The target is a bacterial four-helix bundle protein.

Target sequence: MKDFRKLNVWQKAHELALEVYGATASFPRDEIYGLTSQIRRACVSIPANIAEGCGGQGDAEFGRFLQIAMGSASELEYHLILARELGFLKEEDSASLNKQVTEVKRMITVLIQRVKRLAVGSQPSTLRSQRSAVAESR

Starting binder sequence: SKLSPAEQEARLDELEAQIAEVNAKLRAGLDILAWEPGLTKAEADAVDARMDPLFAERDRLRAELEAVENQ

A model of the two together, with the target as the first chain:
């Protein structure tokens, strides 16, 4: 597998996580073990799962971890909505973070779709597989 | 009309070789989208646009392969 640090979507997800940590630093102290903790866990999970997908072999493993990362991105998106509506995020920070989440989600979606579509179309013919098995059994 | 067993085998071989060639091009495109350093949005969109007809071509080849297989 290639180095995850060179993967474009990982770089974007990592930058997003750094921005989330910065934006949540001013959240109320009462939220340290509440929303602050939940947002930070969600945002870190995105690049962590992308990186884990890079550690395996093959497209199926990569696609699986991209799907897990997509779930974390959706969770983060919700947490950002809640943080904005509770008044914890400035409007400019909320807009910037949502733009970054949307971009990361778009990039993951494209990769998942292409990886899945490539994998499905790479399956061998059923008839050809049966012929090969018969020939080898001799 | 139906192909003979020998003609069917030859046609399946040809279709599988063509599919493999298209899959290699699709793989190259995916690798660019995922890994090409400094890829701009415009460059990514161009790669995506080139991949769409390749997926369509592979779909046509696989449909033909299935038809030959199940004749």
């Amino acid at each position: 597998m290639k180095d995850f640090r060179k993967l474009n979507v990982w770089q974007k997800a990592h930058e997003l996580a750094l921005e989330v940590y910065g934006a949540t630093a001013s959240f109320p102290r009462d939220e340290i073990y509440g929303l602050t903790s939940q947002i930070r866990r969600a945002c870190v999970s995105i690049p962590a799962n992308i990186a884990e997908g890079c550690g395996g072999q093959g497209d199926a493993e990569f696609g699986r971890f991209l799907q897990i990362a997509m779930g974390s991105a959706s969770e983060l998106e919700y947490h950002l909505i809640l943080a904005r509506e509770l008044g914890f995020l400035k409007e400019e920070d909320s807009a910037s973070l949502n733009k970054q989440v949307t971009e990361v989600k778009r990039m993951i979606t494209v990769l998942i779709q292409r990886v899945k579509r490539l994998a499905v179309g790479s399956q061998p013919s059923t008839l050809r597989s049966q012929r090969s098995a018969v020939a080898e059994s001799r | 009309s139906k192909l003979s067993p020998a003609e069917q085998e030859a046609r399946l071989d040809e279709l599988e070789a063509q599919i493999a060639e298209v899959n290699a091009k699709l793989r190259a495109g995916l690798d660019i989208l995922a890994w090409e350093p400094g890829l701009t949005k415009a460059e990514a969109d161009a790669v995506d646009a080139r991949m769409d007809p390749l997926f369509a071509e592979r779909d046509r080849l696989r449909a033909e392969l299935e038809a030959v297989e199940n004749q």

Every structure and every effect on binding described here is computed, not measured.

## Design 1: Ala34Tyr and Glu69Asp

The binder's Ala34, in its first helix, makes a backbone-to-backbone hydrogen bond with the target's Asn8. Glu69, in its second helix, hydrogen-bonds to target Ser125 and the backbone of Thr126 and Leu127, and rests against Leu127.

With Ala34Tyr and Glu69Asp, the binder likely ranks below the starting design, which remains the current lead. The complex cannot be modelled reliably. Tyrosine may be too bulky, or aspartate too short to reach its partners, but the two effects cannot be separated.

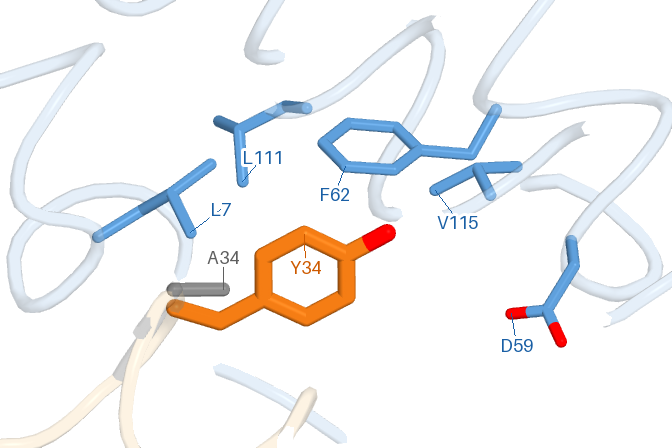
Ala34Tyr, with the old side chain in gray, the new one in orange, and target Leu7, Asp59, Phe62, Leu111 and Val115 in blue. Only one of the repeated predictions is pictured each time, with dashes for its possible hydrogen bonds; a bond that most other predictions lack is treated as absent in the text.

## Design 2: Ala34Leu

This time the binder's Ala34, with its backbone bond to target Asn8, is replaced alone.

On this prediction, Ala34Leu would make binding much stronger, and the design becomes the current lead. Leucine keeps the backbone bond and nestles against target Leu7, Phe62 and Leu111. It probably covers a hydrophobic patch that alanine is too small to reach. Elsewhere, binder Asp48 gains a backbone hydrogen bond to target Arg114.

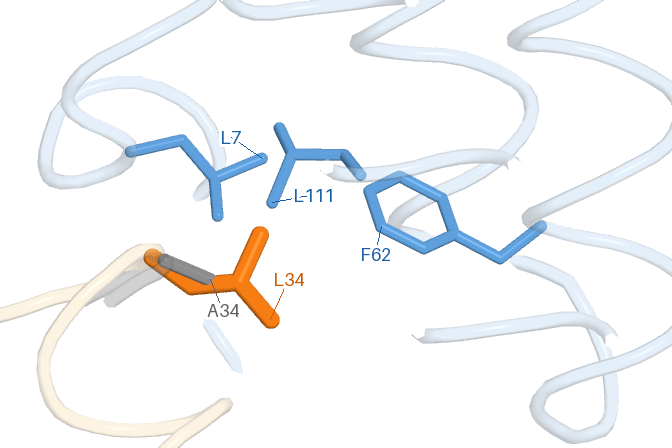
Ala34Leu beside target Leu7, Phe62 and Leu111.

## Design 3: Ser4Thr

The binder's Ser4 sits in a loop near the start of the chain and has no lasting contact with the target.

The Ser4Thr variant's predicted affinity is essentially maintained, and the current lead stays. Threonine makes no steady contact either, so its extra methyl group presumably has nothing to act on.

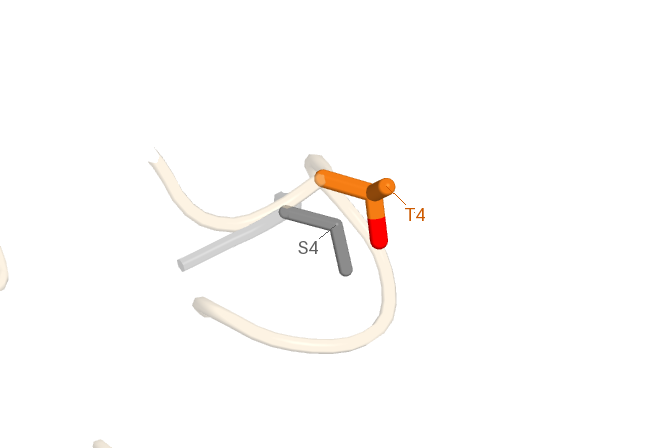
Ser4Thr, with no target residue close enough to draw.

## Design 4: Arg27Met

Arg27, in the binder's first helix, forms a salt bridge with the target's Asp59 and lies against its Leu118.

With Arg27Met, the binder likely ranks far below the current lead, and the replacement is dropped. No dependable bound arrangement emerges. Methionine is long and flexible but uncharged, so losing the salt bridge is a plausible cause.

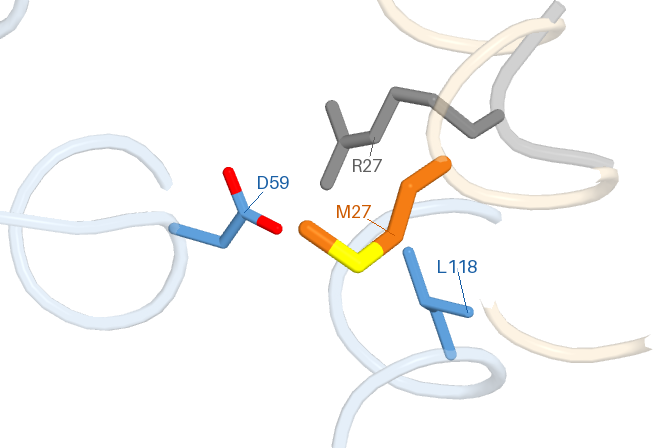
Arg27Met beside target Asp59 and Leu118.

## Design 5: Asn23Arg

Asn23, one helical turn earlier in the binder, only grazes target Leu118, Gly121 and Ser122.

On this prediction, Asn23Arg would leave binding about the same, so the current lead is unchanged. Arginine settles against those residues and hydrogen-bonds to the backbone of Leu118, while binder Arg58 loses its own bond to that backbone. The gain and loss may cancel, which is why a new contact should be weighed against changes nearby.

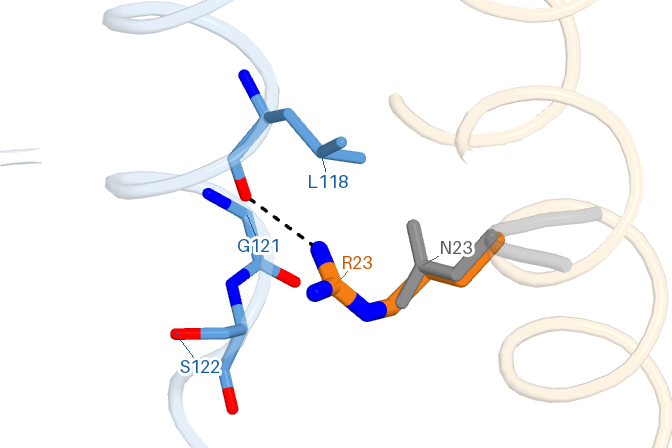
Asn23Arg beside target Leu118, Gly121 and Ser122.

## Design 6: Glu66Ala

Glu66 lies in the binder's second helix and makes no persistent contact with the target.

The Glu66Ala variant's expected affinity is roughly unchanged, and it is not adopted. Alanine also stays clear of the target, and it suits a helix well. The backbone bond from binder Asp48 to target Arg114 disappears, apparently at little cost.

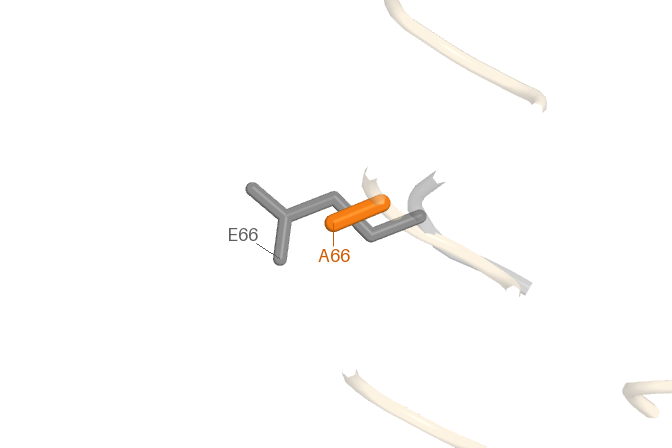
Glu66Ala, with no target residue near enough to show.

## Design 7: Arg27Lys

The binder's Arg27, which pairs with target Asp59 and touches Leu118, is exchanged for another positively charged residue.

With Arg27Lys, the binder likely ranks well below the current lead, so arginine stays. Lysine still touches Leu118 but forms no salt bridge. Farther off, binder Glu69 loses its hydrogen bond to target Ser125 and meets Arg131. Together with the methionine result, this suggests that Asp59 needs more than a nearby charge: arginine's longer reach and broad guanidinium group seem to matter.

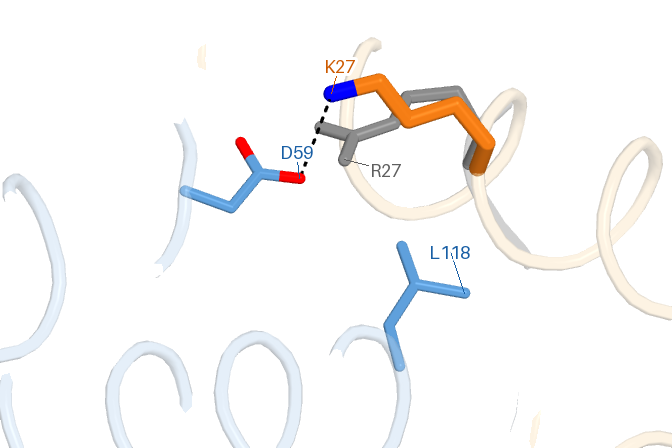
Arg27Lys beside target Asp59 and Leu118.

## Design 8: Leu34Lys

The binder's Leu34 covers target Leu7, Phe62 and Leu111 and holds the backbone bond to Asn8.

On this prediction, Leu34Lys would make little difference to binding, and the current lead keeps leucine. Lysine retains the backbone bond and the contacts with Leu7 and Phe62, gives up Leu111, and forms a salt bridge with target Asp59. Binder Arg58 also comes to rest on target Leu118. Lysine's hydrocarbon stem probably does part of leucine's job, with its charged tip making up the difference.

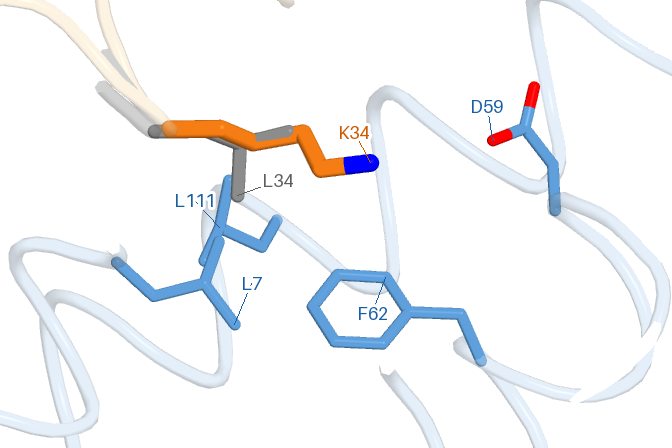
Leu34Lys beside target Leu7, Asp59, Phe62 and Leu111.

## Design 9: Trp35Tyr and Arg58His

Trp35, at the end of the binder's first helix, lies across target Lys2, Lys6 and Leu7. Arg58, in the second helix, hydrogen-bonds to the backbone of target Arg117 and Leu118 and touches Gly121, but sits near Arg117's positive charge.

Predicted affinity decreases for the Trp35Tyr and Arg58His variant, and neither replacement is kept. Tyrosine loses Lys2, while histidine touches Gly121 and bonds to its backbone instead. Binder Arg62 no longer rests on Gly121, and binder Asp48 loses its backbone bond to target Arg114. Either the smaller aromatic ring or the rearrangement around histidine could be responsible.

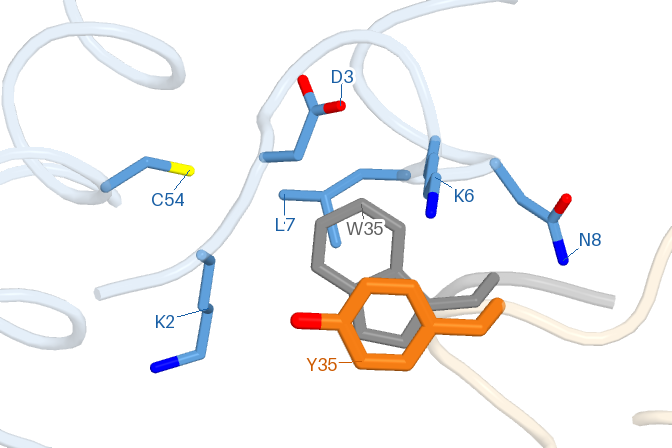
Trp35Tyr beside target Lys2, Asp3, Lys6, Leu7, Asn8 and Cys54.

## Design 10: Asn23Gln and Leu33Ser

The binder's Asn23 just brushes target Leu118, Gly121 and Ser122. Its Leu33, late in the first helix, makes a backbone hydrogen bond to target Asn8.

With Asn23Gln and Leu33Ser, the binder likely ranks far below the current lead, and both are discarded. The binder's placement is too uncertain to read contacts from. Serine favors helices less than leucine does and might loosen the segment that meets Asn8, though glutamine's part is unknown.

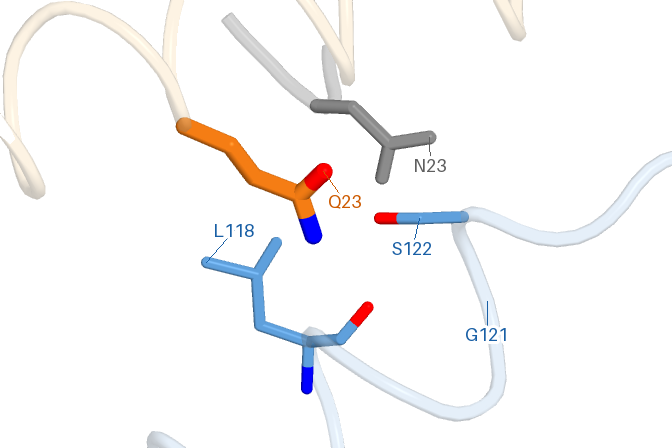
Asn23Gln laid onto the earlier design's pose, beside target Leu118, Gly121 and Ser122.

## Design 11: Asn23Arg and Asp48Asn

The binder's Asn23 is again the starting point, lightly touching target Leu118, Gly121 and Ser122. Asp48, in the second helix, holds target Arg114 through a salt bridge and a backbone hydrogen bond.

On this prediction, Asn23Arg with Asp48Asn would make binding stronger, and both enter the current lead. Arg23 lies against Gly121 and Ser122 and again takes over from binder Arg58 in bonding to the Leu118 backbone. Asn48 keeps the backbone bond and swaps the salt bridge for a neutral hydrogen bond. Since Asn23Arg alone changes little, the gain probably comes from Asp48Asn or the combination. The contacts do not explain why giving up a salt bridge would help.

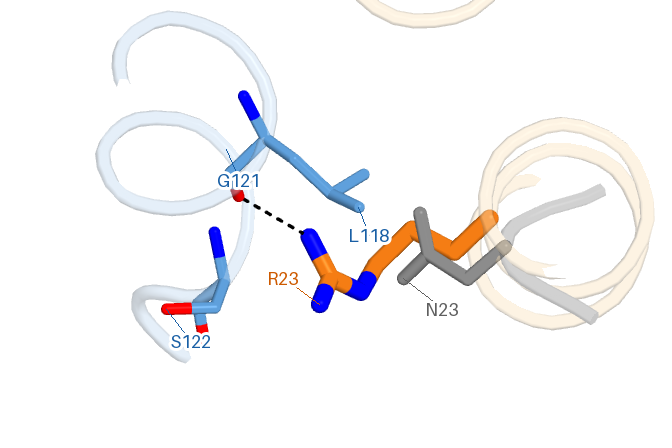
Asn23Arg beside target Leu118, Gly121 and Ser122.

## Design 12: Leu30Ile and Leu34Gln

The binder's Leu30 leans on target Val115. One turn along, Leu34 covers target Leu7, Phe62 and Leu111 and bonds to the Asn8 backbone.

The Leu30Ile and Leu34Gln variant's predicted affinity falls sharply, so both leucines stay. The modelled complex is unreliable. Isoleucine branches close to the backbone and may fit poorly, while glutamine brings a polar amide to a hydrophobic patch without lysine's ability to form a salt bridge. Either or both could account for the drop.

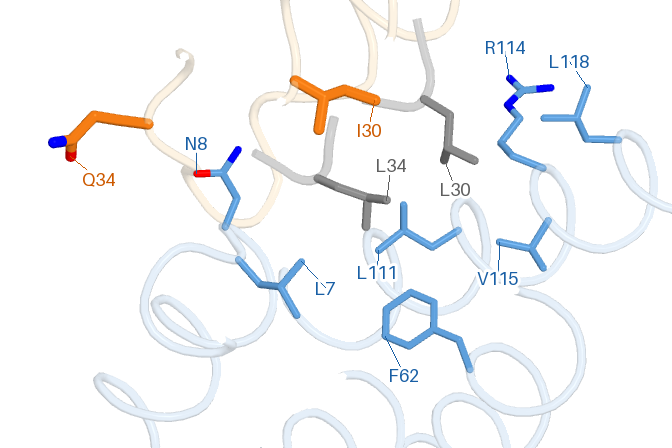
Leu34Gln and Leu30Ile laid onto the earlier design's pose, near target Leu7, Asn8, Phe62, Leu111 and Val115.

## Design 13: Leu33Gly and Glu69Ala

The binder's Leu33 makes its backbone bond to target Asn8. Glu69 hydrogen-bonds to target Ser125 and the backbone of Leu127, and also lies against Leu127.

With Leu33Gly and Glu69Ala, the binder likely ranks far below the current lead, and neither is carried forward. No trustworthy placement is found. Glycine tends to destabilize helices, and alanine cannot make glutamate's side-chain hydrogen bonds, so two distant parts of the interface may suffer at once.

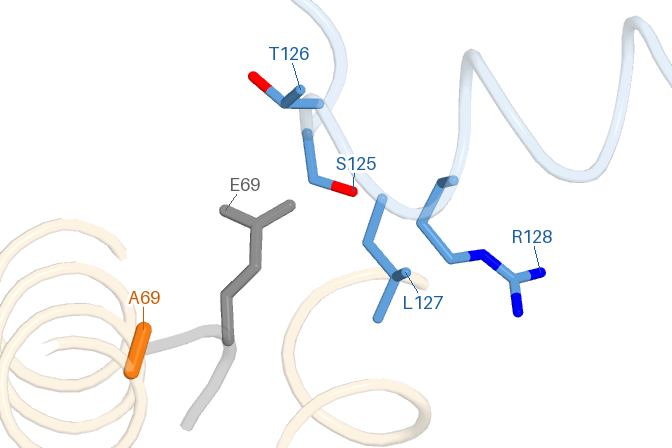
Glu69Ala laid onto the earlier design's pose, beside target Ser125, Thr126, Leu127 and Arg128.

## Design 14: Arg27Lys and Trp35Gln

The binder's Arg27 pairs with target Asp59 and touches Leu118, while its Trp35 spreads over target Lys2, Lys6 and Leu7.

On this prediction, Arg27Lys with Trp35Gln would make binding much weaker, and the current lead stands. Lysine again keeps Leu118 but misses Asp59, and glutamine touches only Leu7. Arg27Lys alone already brings a large predicted loss in Design 7, so this result says little about the cost of removing tryptophan.

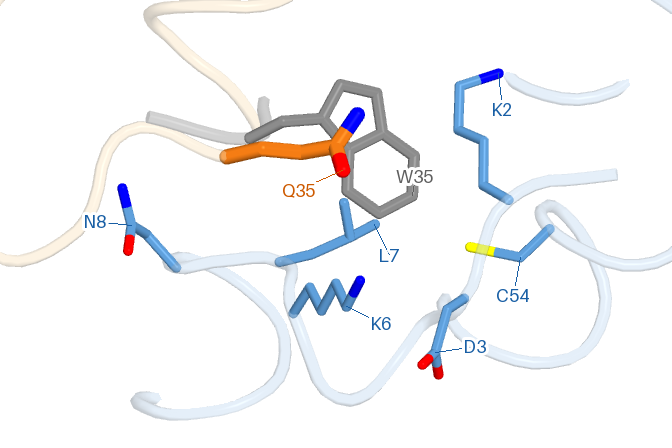
Trp35Gln beside target Lys2, Asp3, Lys6, Leu7, Asn8 and Cys54.

## Design 15: Arg58Thr

In the current lead, the binder's Arg58 hydrogen-bonds to the backbone of target Arg117, with the two positive side chains close together.

The Arg58Thr variant's predicted affinity increases, and it becomes the current lead. Threonine hardly reaches Arg117, and binder Phe55 gains a backbone hydrogen bond to that residue. Relief of charge repulsion is the likely reason. Histidine would also remove most of that charge, but in Design 9 it has a different shape, a different lead and Trp35Tyr alongside it, so the two are not directly comparable.

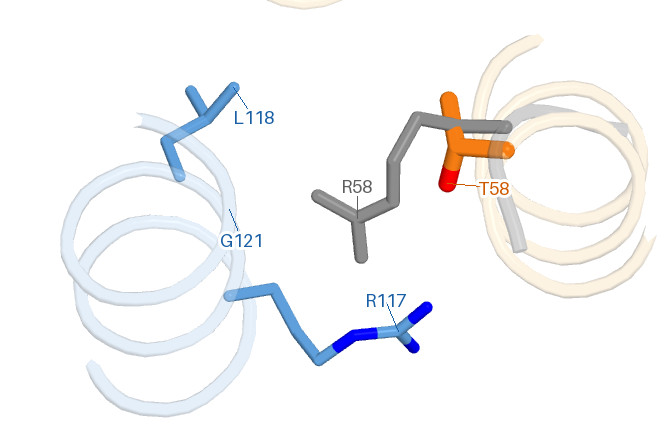
Arg58Thr beside target Arg117, Leu118 and Gly121.

## Design 16: Leu26Ile and Arg27Ile

In the binder's first helix, Leu26 rests on target Leu118 and Arg27 forms the salt bridge with target Asp59.

With Leu26Ile and Arg27Ile, the binder likely ranks far below the current lead, and both are set aside. The isoleucines touch Leu118, but the salt bridge is gone, and binder Leu30 and Phe55 lose contact with Leu118. The result fits the other replacements of Arg27, although Leu26Ile may contribute.

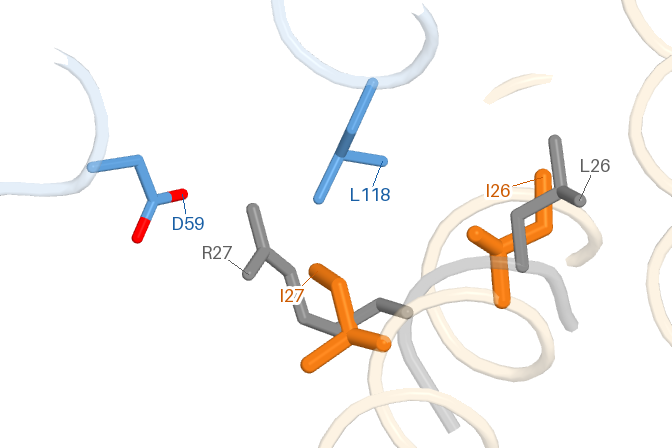
Arg27Ile and Leu26Ile beside target Asp59 and Leu118.

## What the target asks of a binder

The best design overall is Design 15, which carries Asn23Arg, Ala34Leu, Asp48Asn and Arg58Thr. Its interface is modelled with confidence, and it is predicted to bind far better than the starting design.

Final binder sequence: SKLSPAEQEARLDELEAQIAEVRAKLRAGLDILLWEPGLTKAEADAVNARMDPLFAETDRLRAELEAVENQ

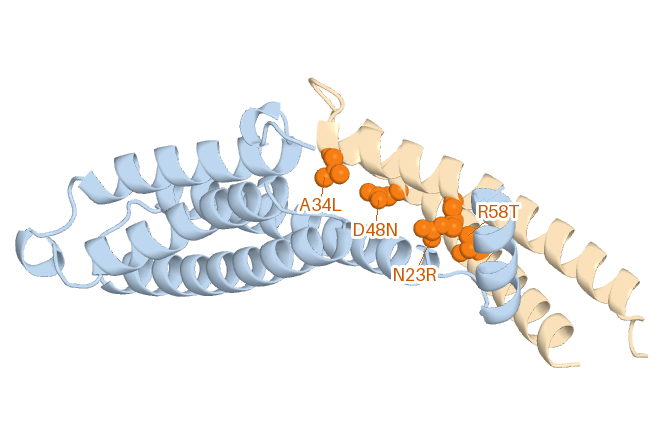
The whole final complex, with the target in pale blue, the binder in pale orange and the side chains that differ from the start as orange spheres.

The predictions most clearly favor arginine at binder position 27, paired with target Asp59, and a side chain at 34 that reaches target Leu7 and Phe62. Leucine serves there, and lysine does about as well. Near target Arg117, they favor a small neutral residue at 58. Asparagine at 48, facing target Arg114, is favored together with arginine at 23.

Other contacts support the modelled interface but are not tested singly. Binder Leu26, Leu30 and Phe55 gather around target Leu118, Trp35 covers target Lys6 and Leu7, the backbone around 33 to 36 holds target Asn8, and Glu69 meets target Ser125 and Leu127. Acidic binder residues at 9, 13, 45, 52 and 59 pair with the target's many arginines. Positions 4 and 66 tolerate the replacements tried.

The predictions argue against replacing Arg27, even with lysine, and against crowding target Arg117 with positive charge. More tentatively, since the evidence comes from paired replacements, they discourage serine or glycine at 33 and shorter side chains at 35 and 69.